# Minibinder mutations against a NifU-like N-terminal domain protein

The site on this bacterial NifU-like N-terminal domain protein posed a mixed chemical problem. Its helices displayed methionine, leucine and isoleucine close to acidic side chains, while a nearby tail carried glycines and arginines. A binder had to cover the nonpolar surface while leaving the surrounding charges paired or exposed to water. All structures and binding effects described here were predicted from modelled interfaces, and none was measured.

Target sequence: MADDLNVDVKNLQQEILLKNDGYGVAAFDRMLDPLYRGALSNPDGYARVTGPCGDTMEIFLKFKGDRIEAAAFETDGCGSSAVCGSFAAEMALGKTPDELLDVTGDAILERMGGAPEKEQHCAFLAGETLQEALSNYMIKMTSGGERR

Starting 94-residue minibinder: DEDPAARAIIARLEAMLAEIEALLAEENMSITKTMSASRAFRNYLEDNADRLSDATVDSFYERYERLFAVFMERWKEMRRERRRRGGGRRGGRR

Predicted structure:
């Protein structure tokens, strides 16, 4: 009884992945409308990272107090990079710096429901870029201009 | 820095650095609180630097830069820990 239900679920999951070229439903839907694409003016945290594949990701963060108030991304990569950047920006919203540590490439892949193996590097690029944007914000807070 | 207003500013800056030091010493350091305390210190120092001698301002920046270096190393360590799967298994010890 339970075995029949588990097989049915696995068959449905496999059918979805095959229909969507290895993407989960969440990733496939986001590909149609990659939310948070664009730039933010005067970001508090910003990074631009080029991955080993040559894809470049930019992430823009604005903070209000302790929490990310706005997030955005740009990429020159294909649909997978746009999906990963979109989820990274979405997952960053409302987060504190402590919570942002948990927005890793693995977390992004989980949130998007999976991606084809050769496209999964886009999630790690997005996660790395997000953490670098936070790092640059922290550095900006302490790069004291010279006192004159 | 003999001026009473300057002494009050210095006392507050000292208290703010002590708060940052205390946050950095916590076993489970809060990134959020440490950033907030750091931002508050920087803003207060910048807002009041013209009331202090250059030597005093430079000293506070120097001390702050050392604390920030500690903070960034702690943050990098915590980032590495998130990447590692160190989930406890049976027999693990805290």
């Amino acid at each position: 009884m339970a075995d029949d239900l588990n097989v049915d679920v696995k068959n449905l999951q496999q059918e979805i992945l095959l229909k969507n070229d290895g993407y989960g439903v969440a990733a496939f839907d986001r590909m149609l409308d990659p939310l948070y694409r664009g730039a933010l003016s005067n970001p508090d945290g910003y990074a631009r990272v080029t991955g080993p594949c040559g894809d470049t990701m930019e992430i823009f963060l604005k903070f209000k107090g302790d929490r990310i108030e706005a997030a955005a991304f740009e990429t020159d990569g294909c649909g997978s990079s746009a999906v990963c950047g979109s989820f990274a920006a979405e997952m960053a919203l409302g987060k504190t710096p402590d919570e942002l540590l948990d927005v890793t490439g693995d977390a992004i892949l989980e949130r998007m429901g999976g991606a084809p193996e050769k496209e999964q590097h886009c999630a790690f690029l997005a996660g790395e870029t997000l953490q670098e944007a936070l790092s640059n914000y922290m550095i900006k807070m302490t790069s004291g201009g010279e006192r004159r | 820095d003999e001026d009473p207003a300057a002494r009050a500013i210095i006392a507050r800056l000292e208290a703010m650095l002590a708060e940052i030091e205390a946050l950095l010493a916590e076993e489970n350091m809060s990134i959020t609180k440490t950033m907030s305390a750091s931002r508050a210190f920087r803003n207060y120092l910048e807002d009041n630097a013209d009331r202090l001698s250059d030597a005093t301002v430079d000293s506070f920046y120097e001390r702050y830069e050392r604390l920030f270096a500690v903070f960034m190393e702690r943050w990098k360590e915590m980032r590495r820990e998130r990447r590692r799967r160190g989930g406890g298994r049976r027999g693990g010890r805290r």

At the start, binder S30, I31 and T32 gathered around target D98, and the binder's second and third helices lay against the target helix bearing M138. Each design was compared with the template, meaning the best sequence up to that point.

## R39V

Binder R39, in the second helix, hydrogen-bonded to target Y137 and rested against M141. With R39V installed, the binder was predicted to be superior, and it became the template.

Valine kept the M141 contact without the hydrogen bond, and binder M35 lost touch with target P97. A compact nonpolar group may have suited the neighboring methionine better than a long, charged one that is costly to immobilize.

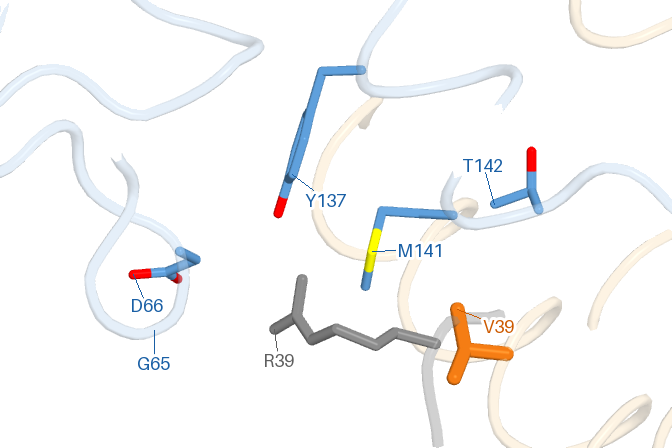
R39V near target Y137, M141 and T142, with the old side chain in gray, the new one in orange and target residues in blue. Throughout, dashed lines are the polar contacts of just the one model drawn; only those that persist from model to model count as bonds in the text.

## M29Q/E65L

Binder M29, in a loop, grazed target D98, while E65 in the third helix had no lasting partner. In the calculations, M29Q/E65L appeared to compromise binding, so the template stayed unchanged.

Q29 still only grazed D98, and L65 just reached target E146. Binder E46 and Y61 gained contacts with target G145, binder R42 moved its hydrogen bond from the backbone of target S143 to that of M141, and binder M35 left target Y137. These scattered shifts did not clearly explain the loss or assign it to either mutation.

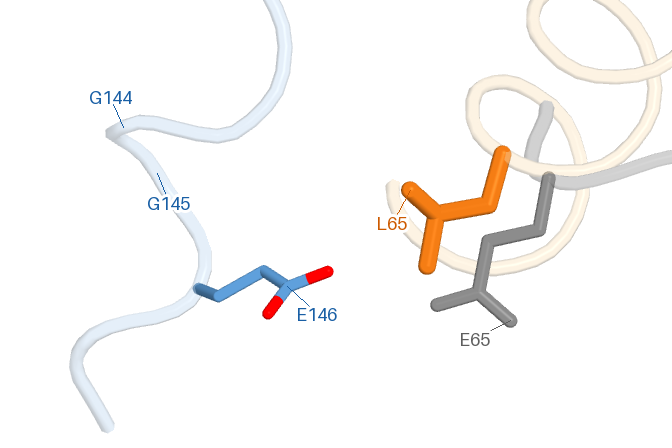
E65L beside target G144, G145 and E146.

## I31L

Binder I31, at the start of the second helix, lay against target P97, D98 and L101, with its backbone hydrogen-bonded to D98. For the binder carrying I31L, the modelled association was on par with the template, and the mutation was not kept.

Leucine preserved those contacts and also reached target M138, while binder W75 lost target L134. The spot seemed to accept either branching pattern in a nonpolar side chain of this size.

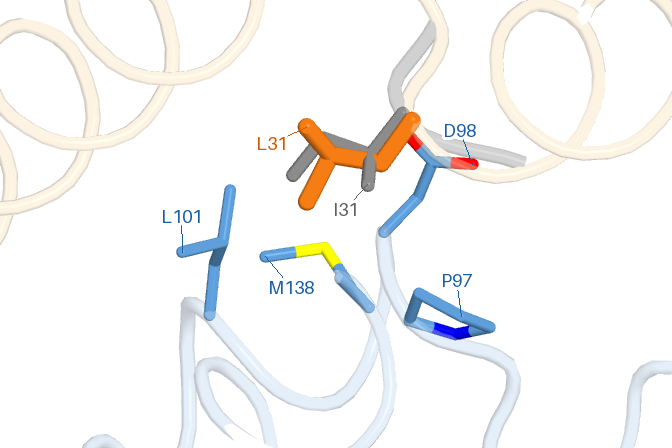
I31L among target P97, D98, L101 and M138.

## R82Y/G86Y

Binder R82, late in the third helix, touched target L101 and formed a salt bridge with D102. Binder G86, in the following loop, brushed target D106. Relative to the template, R82Y/G86Y was expected to bind worse and was set aside.

Y82 lay against L101 and D102 without the salt bridge, and Y86 covered target T104 and D106. Bulky rings may have shielded these aspartates from water without compensating their charge, although the effects of the two mutations were not separated.

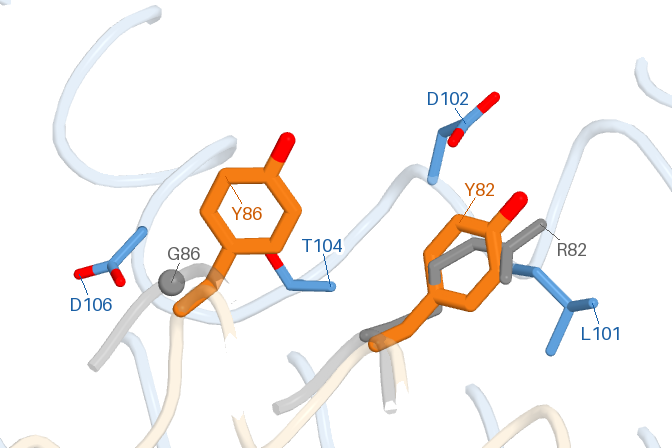
R82Y/G86Y with target L101, D102, T104 and D106.

## R42V/E46D

In the template's second helix, R42 hydrogen-bonded to the backbone of target S143, and E46 made no persistent contact. Assessed against the target, R42V/E46D gave a predicted gain in affinity and became the template, with R39V retained.

V42 settled against target R147, which D46 touched only lightly, and binder Y64 lost a hydrogen bond to the backbone of target T142. Shorter side chains may have accommodated the target's tail more easily, and removing an arginine may have eased repulsion near R147. The gain could be credited only to the pair.

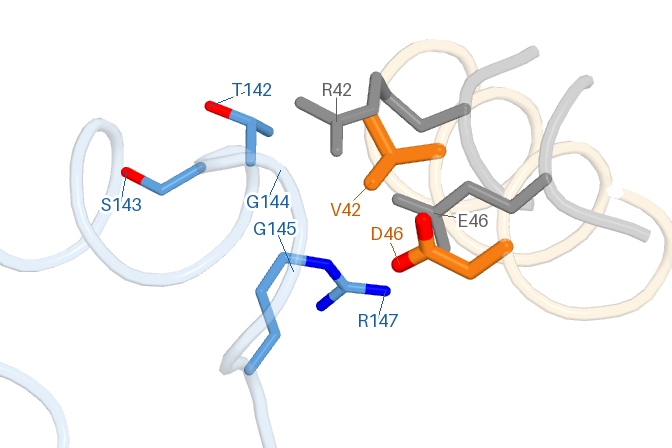
R42V/E46D alongside target T142, S143, G144, G145 and R147.

## Y64R/R90P

Binder Y64, in the third helix, now made only glancing contact with target T142, and R90 in the binder's tail had no regular partner. The computed effect of Y64R/R90P on binding was neutral, and the template was retained.

R64 hydrogen-bonded to the backbone of T142, P90 stayed unengaged, and binder W75 picked up target L101. The new hydrogen bond perhaps did little more than replace one with water.

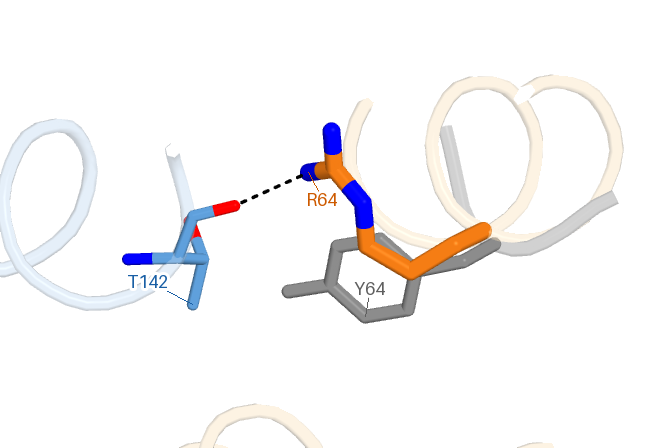
Y64R next to target T142.

## M35V/R90T

Binder M35, in the second helix, rested on target M138 and T142, whereas binder R90 had no stable contact. With M35V/R90T in place, the binder was predicted to be equivalent, and neither mutation was carried forward.

V35 held M138 but no longer reached T142, and T90 found no partner. Valine's lower flexibility may have offset its shorter reach.

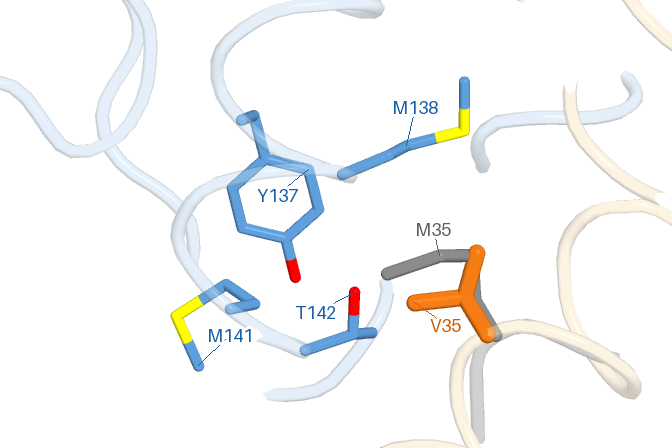
M35V facing target Y137, M138, M141 and T142.

## M35L/Y64H

Binder M35 again started against target M138 and T142, with binder Y64 at the fringe of T142. In the models, M35L/Y64H appeared to boost binding, and both mutations joined the template.

L35 contacted target Y137 and M138, while H64 sat more fully against T142. Leucine may have fitted the aromatic and methionine surface well while the smaller ring fitted beside the threonine. Neither mutation was tested alone, so their shares remained unknown.

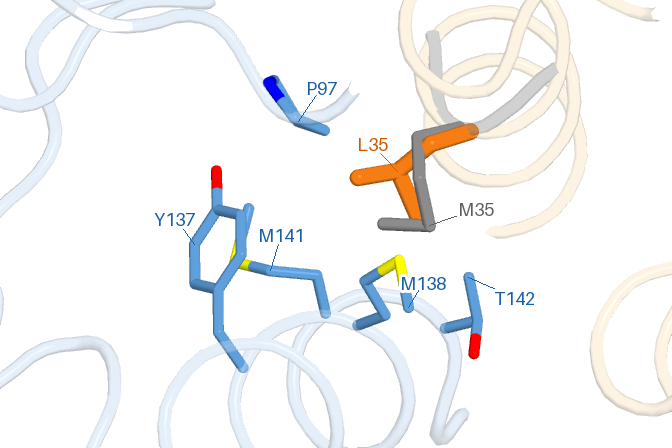
M35L with target P97, Y137, M138, M141 and T142.

## I31K

Binder I31 covered target P97, D98 and L101 and made a backbone hydrogen bond to D98. For the binder carrying I31K, the predicted association was strongly disfavored relative to the template, and the design was dropped.

Lysine kept P97, D98 and the backbone hydrogen bond, and even added a salt bridge to D98, but it lost L101. Since leucine had been tolerated here, the likely cause was a charge placed where the target offered nonpolar packing, at a cost that the salt bridge did not repay.

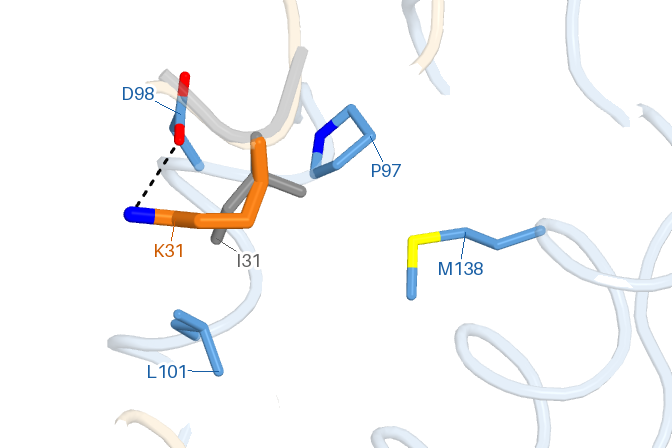
I31K among target P97, D98, L101 and M138.

## R82T

Binder R82 leaned on target L101 and paired with the charge of D102. Compared with the template, R82T was expected to bind about the same, so arginine stayed.

Threonine retained L101 and gave up the salt bridge, suggesting that this ion pair contributed little overall. Its removal was therefore unlikely to be the whole explanation for the earlier R82Y/G86Y result.

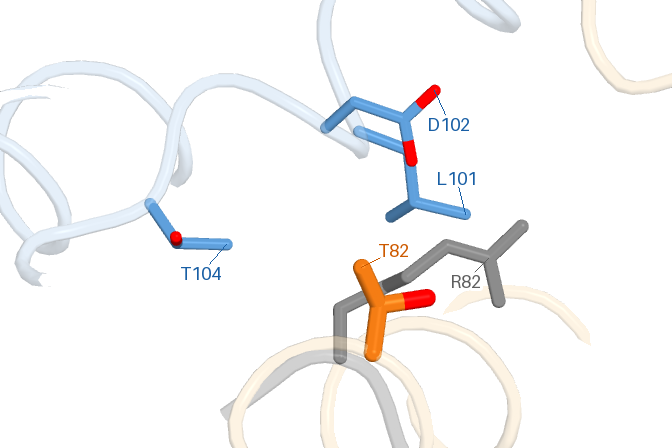
R82T near target L101, D102 and T104.

## M29L/L35F

Binder M29 skimmed target D98, and binder L35 lay on target Y137 and M138. Modelling M29L/L35F against the target gave essentially no change in affinity, and the template stood.

L29 remained marginal. F35 extended across target Y137, M138, M141 and T142, but binder I31 lost target L101. Broader coverage in one place may have been balanced by poorer packing in another.

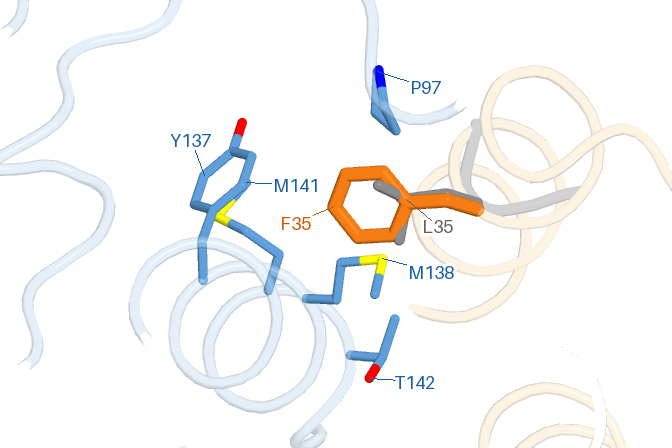
L35F facing target P97, Y137, M138, M141 and T142.

## E65K

Binder E65 had no consistent contact with the target. The predicted effect of E65K was neutral for binding, and it was not adopted.

Lysine reached target G145 and formed a salt bridge with E146. Elsewhere, binder D58 paired with target R147, binder F68 gained target G144 but lost M138, and binder V42 lost target T142. New contacts with a presumably flexible tail may only have made up for the lost packing on the helix.

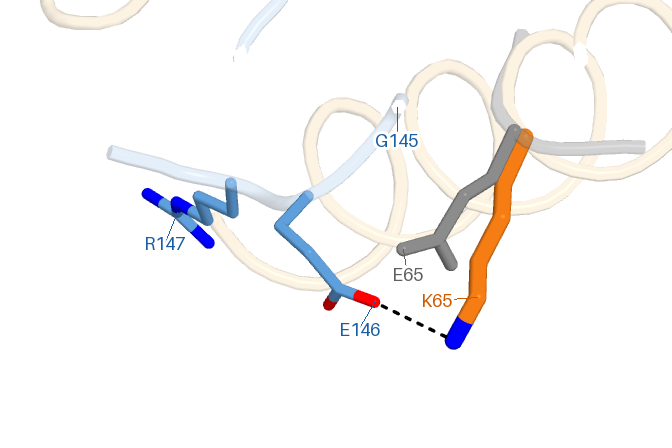
E65K beside target G145, E146 and R147.

## E65Q/R83E

In the binder's third helix, E65 lacked a steady partner, while R83 lay against target E128 in a salt bridge. With E65Q/R83E installed, the binder was computed to be about as good as the template, which was kept.

Neither new residue engaged the target, and binder R79 also lost its salt bridge to E128. These ion pairs were probably exposed enough for water to replace them at little cost.

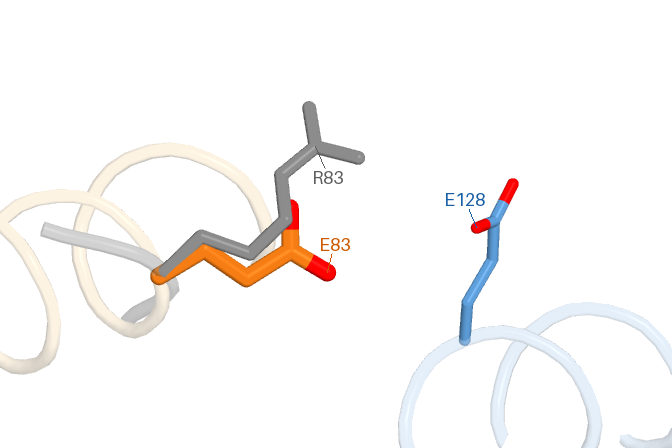
R83E opposite target E128.

## V39S/F68R

Binder V39 touched target M141, and binder F68, in the third helix, spanned target M138, I139 and T142. By the predictions, V39S/F68R appeared to be neutral, and it was not taken forward.

S39 kept M141 and hydrogen-bonded to its backbone. R68 kept T142, lost M138 and hydrogen-bonded to the backbone of I139. Binder S38 also gained target T142, and binder D46 bonded to the backbone of target G145. Together, these additions may have compensated for the missing aromatic packing.

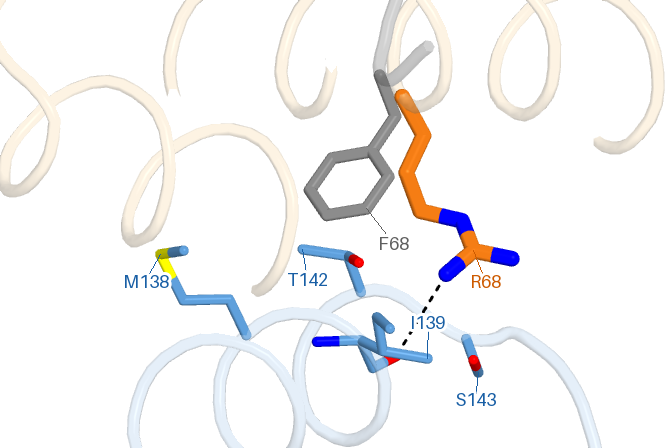
F68R with target M138, I139, T142 and S143.

## R84L

Binder R84, in the loop after the third helix, made no sustained target contact. For the binder carrying R84L, the modelled association matched that of the template, which remained in place.

Leucine was equally uninvolved, which probably explained why exchanging a charge for a nonpolar group mattered so little.

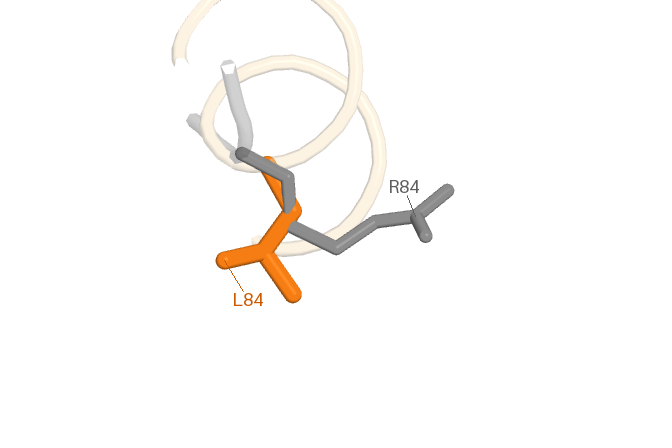
R84L, with no target residue near enough to be drawn.

## D54E/R82S

At opposite ends of the binder's third helix, D54 formed a salt bridge with target R148, and R82 paired with target D102 while touching L101. Relative to the template, D54E/R82S was predicted to bind much the same and was not retained.

E54 had no stable contact, and S82 hydrogen-bonded to the backbone of L101. Both salt bridges disappeared without an evident penalty, again suggesting that peripheral ion pairs added little.

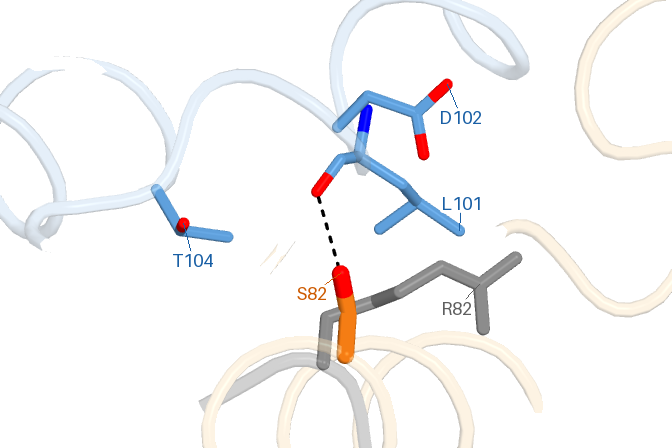
R82S near target L101, D102 and T104.

## L35F/S59R

Binder L35 contacted target Y137 and M138, while S59 in the third helix had no regular partner. Evaluated against the target, L35F/S59R showed no appreciable change in predicted affinity, and the template was left as it was.

F35 again added target M141 and T142, and R59 stayed unengaged. Both phenylalanine designs suggested that the position had room for a ring but gained little from it.

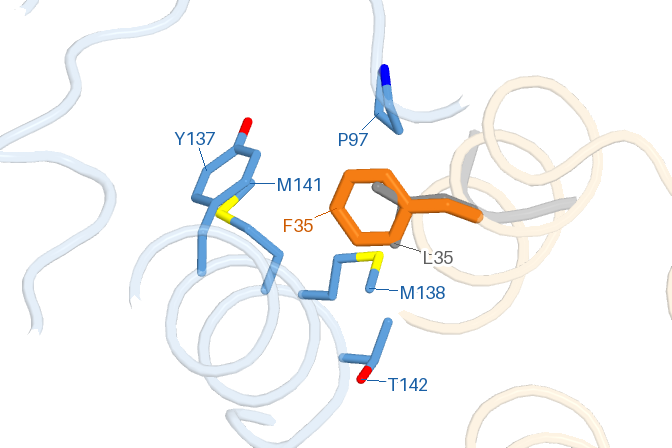
L35F against target P97, Y137, M138, M141 and T142.

## M35L/R39V/R42V/E46D/Y64H

The best design overall combined R39V, R42V/E46D and M35L/Y64H. It was predicted to bind far better than the starting sequence, and its interface was modelled with confidence.

Final sequence: DEDPAARAIIARLEAMLAEIEALLAEENMSITKTLSASVAFVNYLDDNADRLSDATVDSFYERHERLFAVFMERWKEMRRERRRRGGGRRGGRR

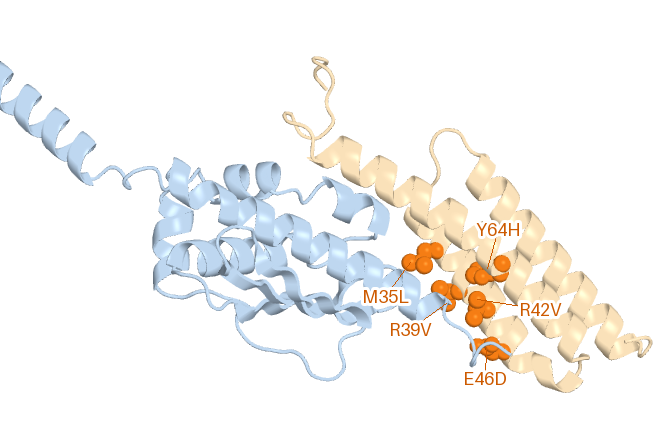
The final complex, with the target in pale blue, the binder in pale orange and the side chains of M35L/R39V/R42V/E46D/Y64H as orange spheres.

## What the predictions favored

The predictions favored a largely nonpolar interface with a hydrogen-bonded anchor, where binder S30, I31 and T32 met target D98. Binder position 31 called for an aliphatic side chain, isoleucine or leucine, against target P97 and L101. Binder F68, F71, M72 and W75 surrounded target M138, and binder M78 added to the cover on L101. Of that group only F68 was varied, with arginine tolerated alongside V39S.

Near target Y137 through T142, the preferred binder had compact, uncharged side chains: valine over arginine at 39, valine at 42 together with aspartate at 46 just beyond the main contacts, and leucine at 35 together with histidine at 64. Position 35 accommodated several nonpolar shapes, with no evident reward for extra bulk. The salt bridges from binder positions 54, 82 and 83 appeared dispensable, and adding one from 65 brought no gain.

The clearest thing to avoid was lysine at binder position 31. The tyrosine pair at 82 and 86, beside the target's aspartates, was also disfavored, as was M29Q/E65L. Overall, the predictions favored well-fitted nonpolar packing over extra bulk or additional charge pairs at the rim.